The target was 50S ribosomal protein L7ae from Eubacteriales, possibly a single domain of it. The binding site was a mostly helical surface that mixed hydrophobic side chains with lysines and arginines, and the binder was a 68-residue minibinder.

Target sequence: MNDEKRIYSFIGLAAKANKVISGGELCEKALRGTNVQLVIIAQDAAENTVNNFNDICHKKSVTPIRFGNKEELGNIIGKAGSRSVLCITCKSFASRLQEMIAVQ

Starting binder: MYFTPEEIEDLIDDLRGAIDKAEAAGDHESMRDLRYMLRVLLDVVEEQGEDPSEVRALYERLERLMSQ

Every structure and outcome described here was computed, and none rests on a binding measurement. Each variant was built on the running best, initially the starting design, and compared with it. Residues belong to the binder unless marked as the target's.

Variant 1 combined E6D, L11V, Y36F and V40A. In helix 1, E6 had hydrogen-bonded to the backbone of target M1, and L11 had lain against target S9, F10 and L13. In helix 2, Y36 had touched target A17, and V40 target K16 and A17. The variant ranked lower. It could not be placed reliably on the target, so a loss of packing from the shorter side chains is only a guess.

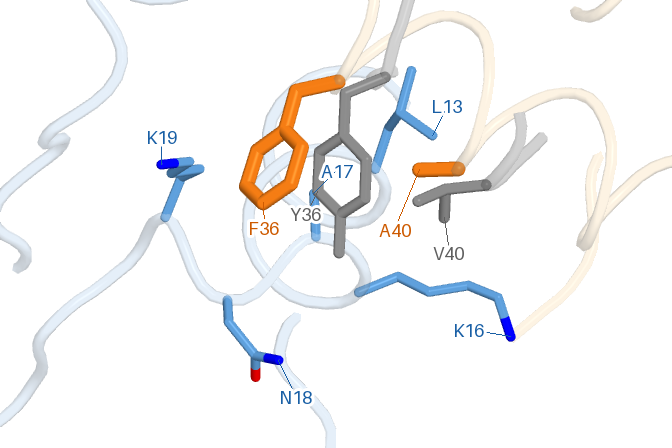
V40A and Y36F near target L13, K16, A17, N18 and K19, with old side chains gray, new ones orange and target residues blue. These views use one predicted model apiece and draw its polar contacts as dashes; only those that persist from model to model count as bonds in the text.

Variant 2 carried E7K, D14E and V44L. E7 had touched target M1 and V44 target K16, while D14 had formed salt bridges with target R6 and R96. This was a poorer predicted binder. It docked differently, with K7 hydrogen-bonded to target N18, E14 against target L13 and K16, and L44 against target K19. Leaving the two arginines may have been costly.

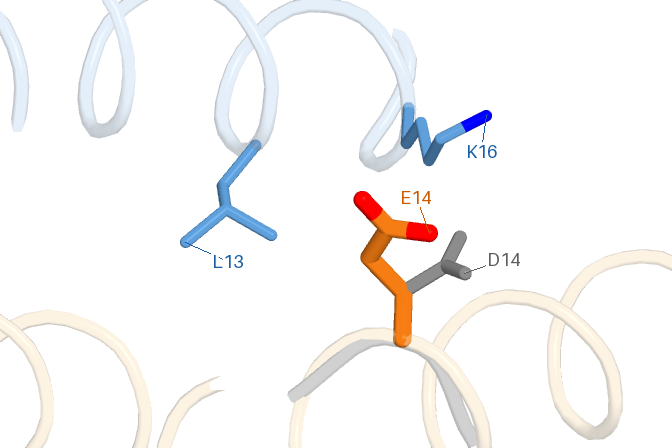
D14E with target L13 and K16, the old binder overlaid on the new pose.

In variant 3, F3Y altered an N-terminal loop residue resting on target S9 and L13, and S30Y a helix 2 residue grazing target K91 and S92. The pair was predicted to destabilize the complex greatly. No dependable pose emerged to show whether either larger side chain was at fault.

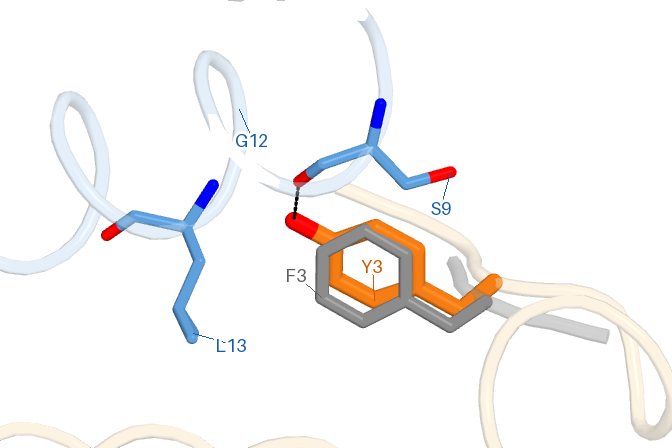
F3Y with target S9, G12 and L13.

Variant 4 introduced E7D, L11I, L15E and V44I. E7 had met target M1 and V44 target K16; L11 had covered target F10 and L13, which L15 only brushed. A weaker binder was expected. D7 paired with target K5 and I44 stayed on target K16, but I11 hardly reached target F10. E15 took over the salt bridge to target R96 from D14, so the design appeared to swap one ion pair for another while giving up hydrophobic packing.

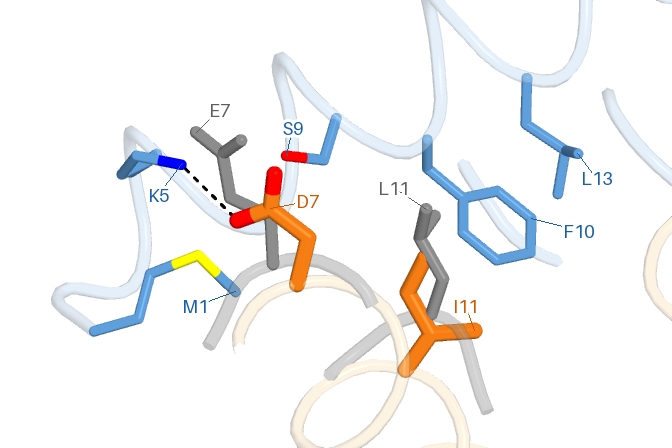
E7D and L11I with target M1, K5, S9, F10 and L13.

Variant 5 made L11S, D14Q and L41M, replacing two leucines that touched target L13 and the aspartate between target R6 and R96. It ranked lower. M41 retained its contact, but S11 made little. Q14 lay against target F10 and M100 and hydrogen-bonded to target R96, probably an incomplete replacement for the salt bridges.

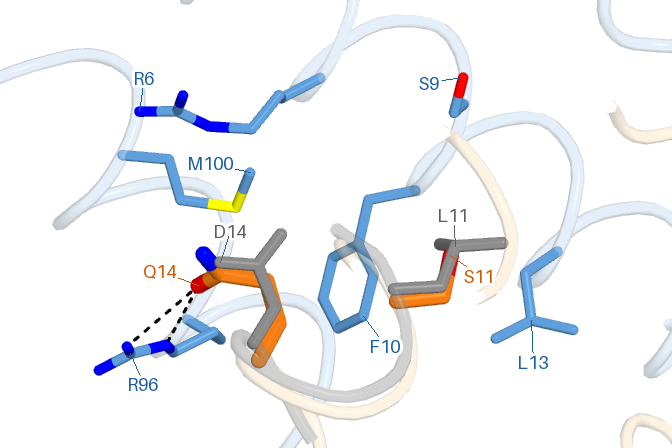
D14Q and L11S with target R6, S9, F10, L13, R96 and M100.

Variant 6 comprised E9Q, D10N, M37T and V40T. E9 had lacked a steady partner, whereas D10 had touched target M1 and R6, M37 target F93, and V40 target K16 and A17. The result was a much poorer predicted binder, with a pose too uncertain to interpret. Threonine favors helices only weakly, so two together may have unsettled helix 2.

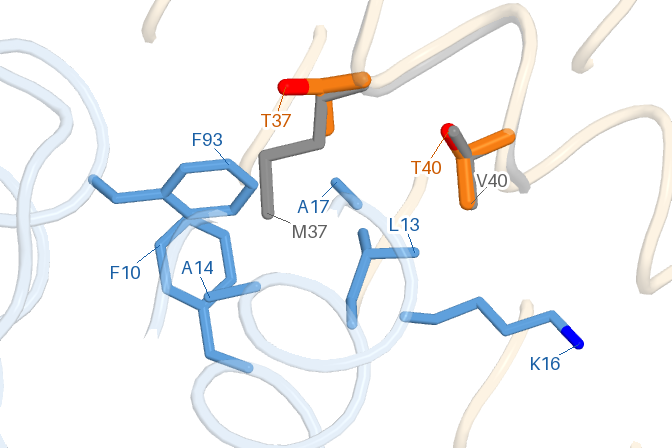
M37T and V40T with target F10, L13, A14, K16, A17 and F93.

Variant 7 paired E7A with E9R in helix 1, where E7 had leaned on target M1 and E9 had no lasting contact. It ranked far higher and became the running best. A7 only skimmed target S9, and R9 remained unengaged. Elsewhere, binder M1 gained target A15 and I77 and F3 gained target G12, while D27 lost its salt bridge to target K91. Better seating of the N-terminal loop may have helped, but neither substitution could be credited alone.

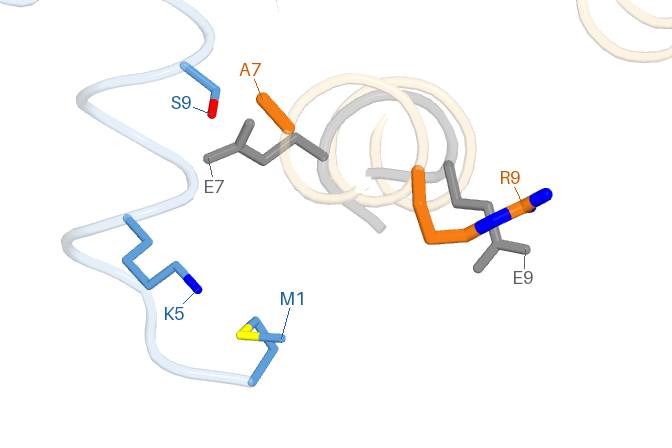
E7A and E9R with target M1, K5 and S9.

Variant 8 added D10N, Y36D, M37T and V40T. D10 had contacted target R6; Y36 target C90 and F93; M37 target S92, F93 and R96; and V40 target L13 and A17. These substitutions were predicted to destabilize the complex. In a shifted pose, D36 paired with target K19, and N10 and both threonines still reached the target. The N-terminal loop lost its recently gained contacts, which may have outweighed the new ion pair.

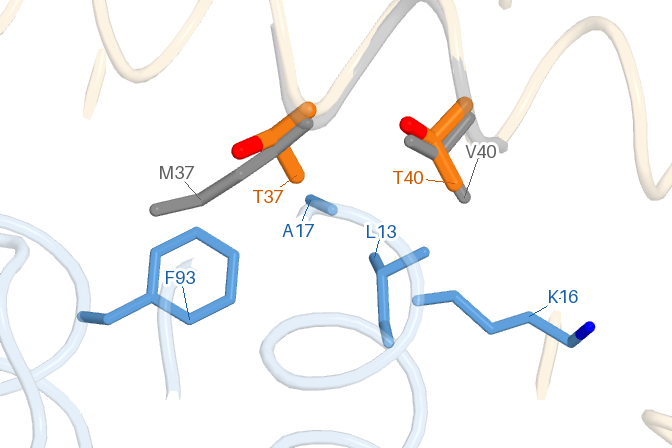
M37T and V40T with target L13, K16, A17 and F93, the old binder overlaid on the new pose.

Variant 9 combined F3Q and D33Q. F3 had rested on target G12, L13 and K16, and D33 had hydrogen-bonded to target S92. The variant was expected to be a far weaker binder. Q3 scarcely met the surface, Q33 touched target S92 without the bond, and D14 lost target R6. Together with variant 3, this suggested a preference for phenylalanine at position 3.

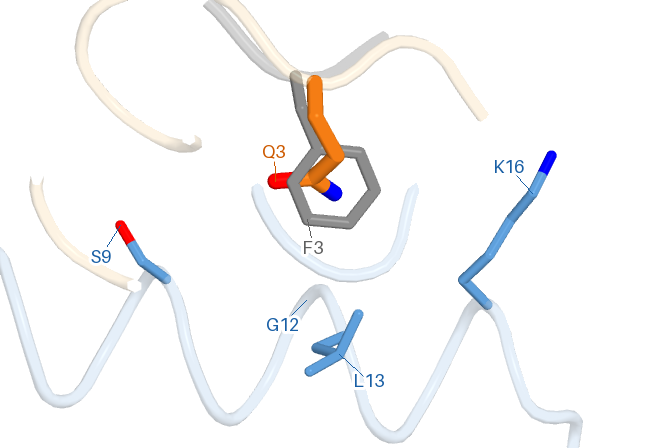
F3Q with target S9, G12, L13 and K16.

Variant 10 carried L11N, K21R and Q48E. Of the old residues, only L11 had steady contacts, with target S9, F10 and L13. The design ranked lower. N11 hydrogen-bonded to target S9 and kept target L13 but left target F10, and binder M1 lost target G12, A15 and I77. Reduced packing was a plausible cause.

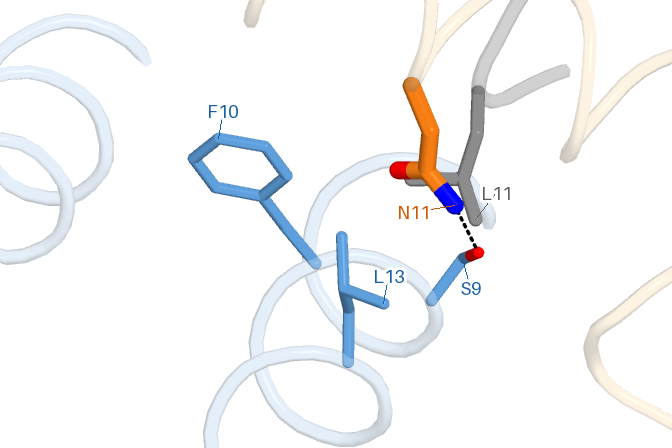
L11N with target S9, F10 and L13.

Variant 11 introduced M1L, D10S and A18L. Binder M1 had touched target G12, A15, K16 and I77, D10 had touched target R6, and A18 had just reached target R96. This better predicted binder became the running best. The pose shifted, L1 kept target G12 and K16, and S10 hydrogen-bonded to target R6. L18 extended from helix 1 onto target F10, S92, F93 and R96, probably filling space that alanine had left open, although its effect was not isolated.

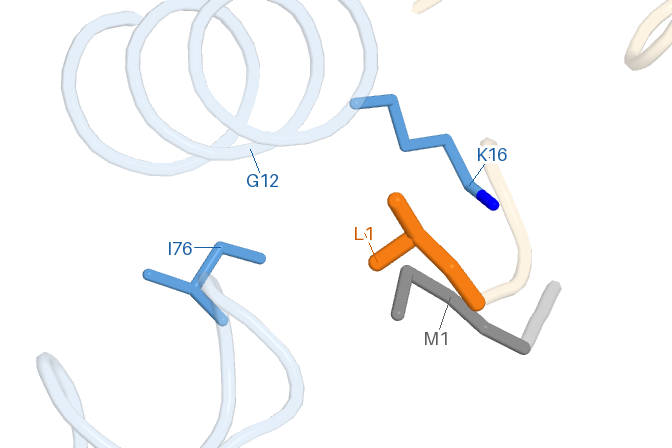
M1L with target G12, K16 and I76, the old binder overlaid on the new pose.

In variant 12, L11N replaced a leucine on target F10 and L13, and V40T a valine on target K16 and A17. The prediction was for a weaker binder. N11 bonded to the backbone of target S9 but again left target F10, while T40 added target L13. The polar gains may not have repaid the lost aromatic contact.

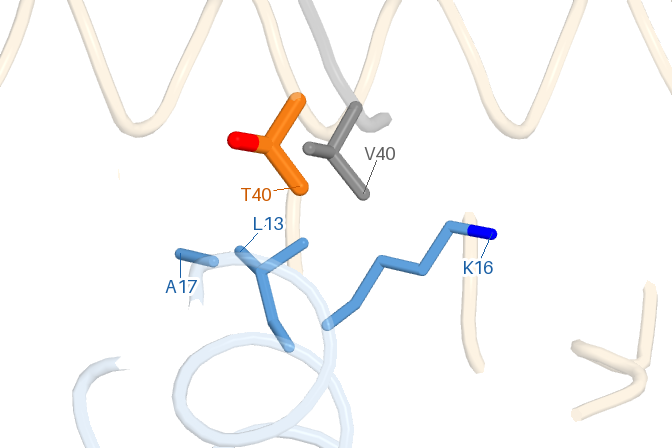
V40T with target L13, K16 and A17.

Variant 13 comprised E6H, S10T, L11M and D33R. E6 and S10 had hydrogen-bonded to target M1 and R6, respectively, L11 had covered target F10 and L13, and D33 had paired with target K19. It ranked lower. M11 preserved the packing in a shifted pose, but those polar links disappeared. R33 bonded to target S95 yet sat near target K91, where repulsion was likely.

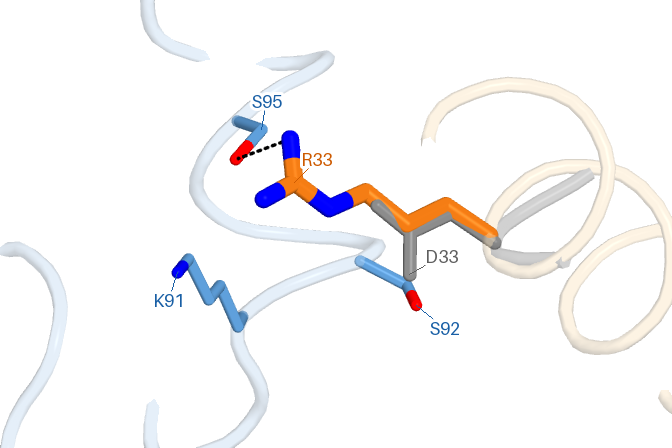
D33R with target K91, S92 and S95, the old binder overlaid on the new pose.

Variant 14 made S10Y, E29D and L41V. S10 had bonded to target R6, E29 had grazed target K91, and L41 had lain on target L13. The set was predicted to destabilize the complex strongly. Y10 bonded to the backbone of target M1 instead, D29 had no steady partner, and V41 still met target L13. These modest changes did not explain so large a drop.

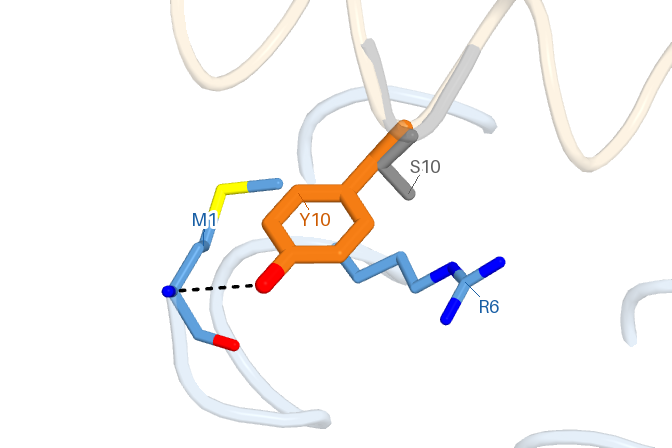
S10Y with target M1 and R6.

Variant 15 replaced three acids through E6A, D27Q and E29K. E6 had bonded to target M1, and loop residue D27 had paired with target K91, which E29 brushed. It was a far poorer predicted binder. None of the new residues engaged the target appreciably, and D33 lost its bridge to target K19. Removing negative charge probably suited this basic surface badly.

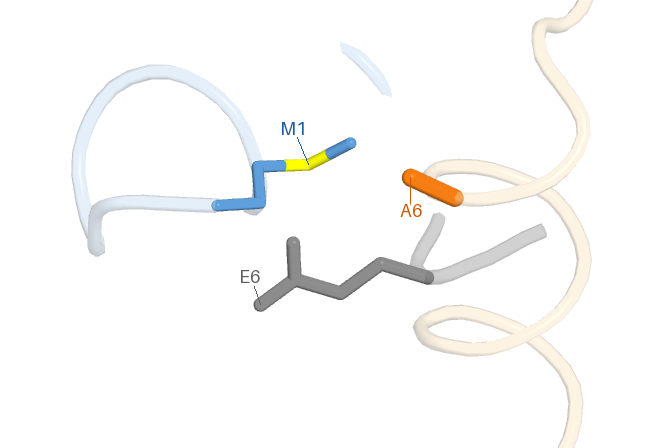
E6A with target M1.

Variant 16 paired E6S with L18N. E6 had held the backbone of target M1, and L18 had spanned target F10, S92, F93 and R96. The variant ranked far lower. S6 made no stable contact and N18 merely grazed target R96, consistent with a need for reach at position 6, hydrophobic bulk at position 18, or both.

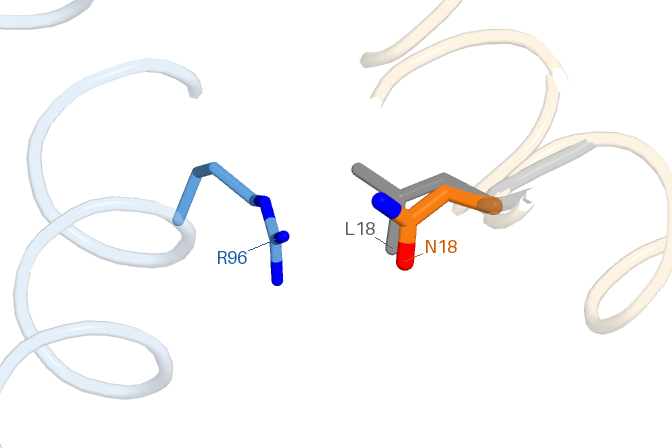
L18N with target R96, the old binder overlaid on the new pose.

Variant 17 carried L1I, D27R and L34I. L1 had touched target G12 and K16, D27 had paired with target K91, and L34 had skimmed target S92. It ranked about the same and was not carried forward. R27 and I34 were unengaged, but in a shifted pose I1 reached target A15 and I77, and F3 gained target G12 and K16. This packing may have offset the lost salt bridge.

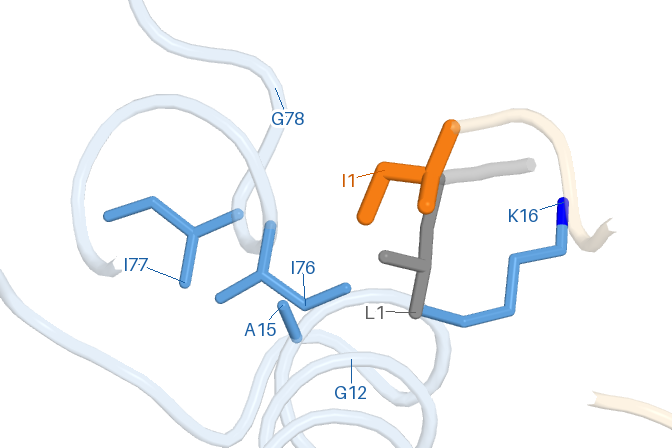
L1I with target G12, A15, K16, I76, I77 and G78, the old binder overlaid on the new pose.

Variant 18 combined L11N, K21R, M37A and V40T. L11 had touched target F10 and L13, M37 target A14 and F93, and V40 target K16 and A17; K21 had paired with target E99. It was expected to be a stronger binder and became the running best. N11 bonded to target S9 while keeping both target F10 and L13, which L15 now also engaged. A37 kept target F93, T40 kept the valine's contacts, and R21 paired with target E99 despite lying near target R96. Only K21R and M37A distinguished this design from variant 12, so one or both reversed the outcome, perhaps because the smaller A37 let helix 1 settle closer.

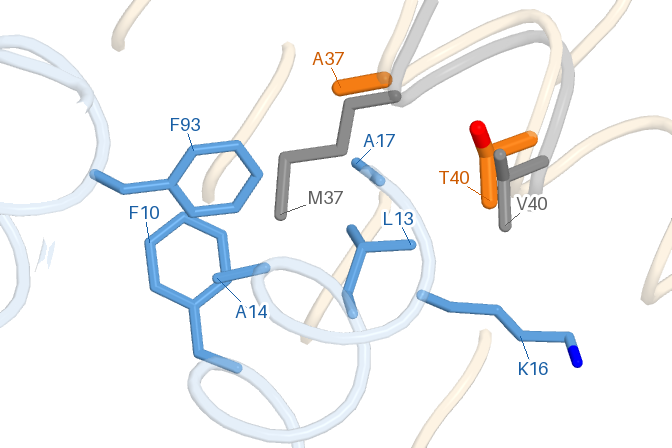
M37A and V40T with target F10, L13, A14, K16, A17 and F93.

Variant 18 was the best design overall, ranking far higher than the start, with a confidently predicted interface. It carried M1L, E7A, E9R, D10S, L11N, A18L, K21R, M37A and V40T.

Final binder: LYFTPEAIRSNIDDLRGLIDRAEAAGDHESMRDLRYALRTLLDVVEEQGEDPSEVRALYERLERLMSQ

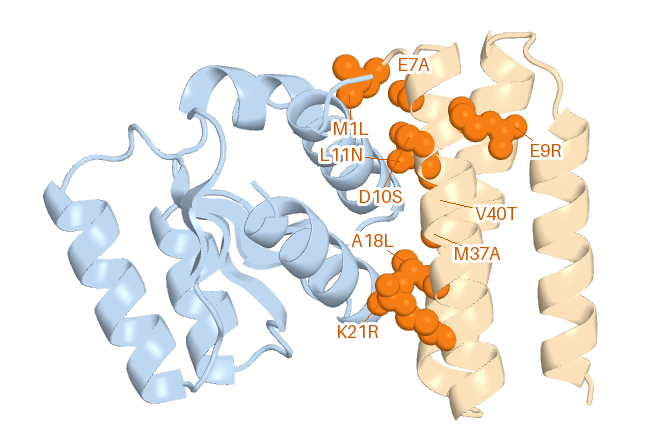
The final complex, with the target pale blue, the binder pale orange and side chains that differ from the start as orange spheres.

The predictions favored hydrophobic cover over target F10 and L13, supplied by F3, L15, L18 and L41. Position 11 accepted leucine, or asparagine in a setting that preserved contact with target F10, and compact A37 and T40 were accommodated against target F93 and A17, respectively. Around this core, the favored residues were polar partners: E6 at target M1, serine at position 10 beside target R6, D14 between target R6 and R96, a basic residue at 21 for target E99, and acids facing target K19 and K91, although D27 itself appeared replaceable. Because substitutions always came in groups, these preferences are inferences. They argued against making positions 3 or 18 more polar, uncovering target F10, giving up the D14 salt bridges, or stripping several acids from the residues that face the target's lysines.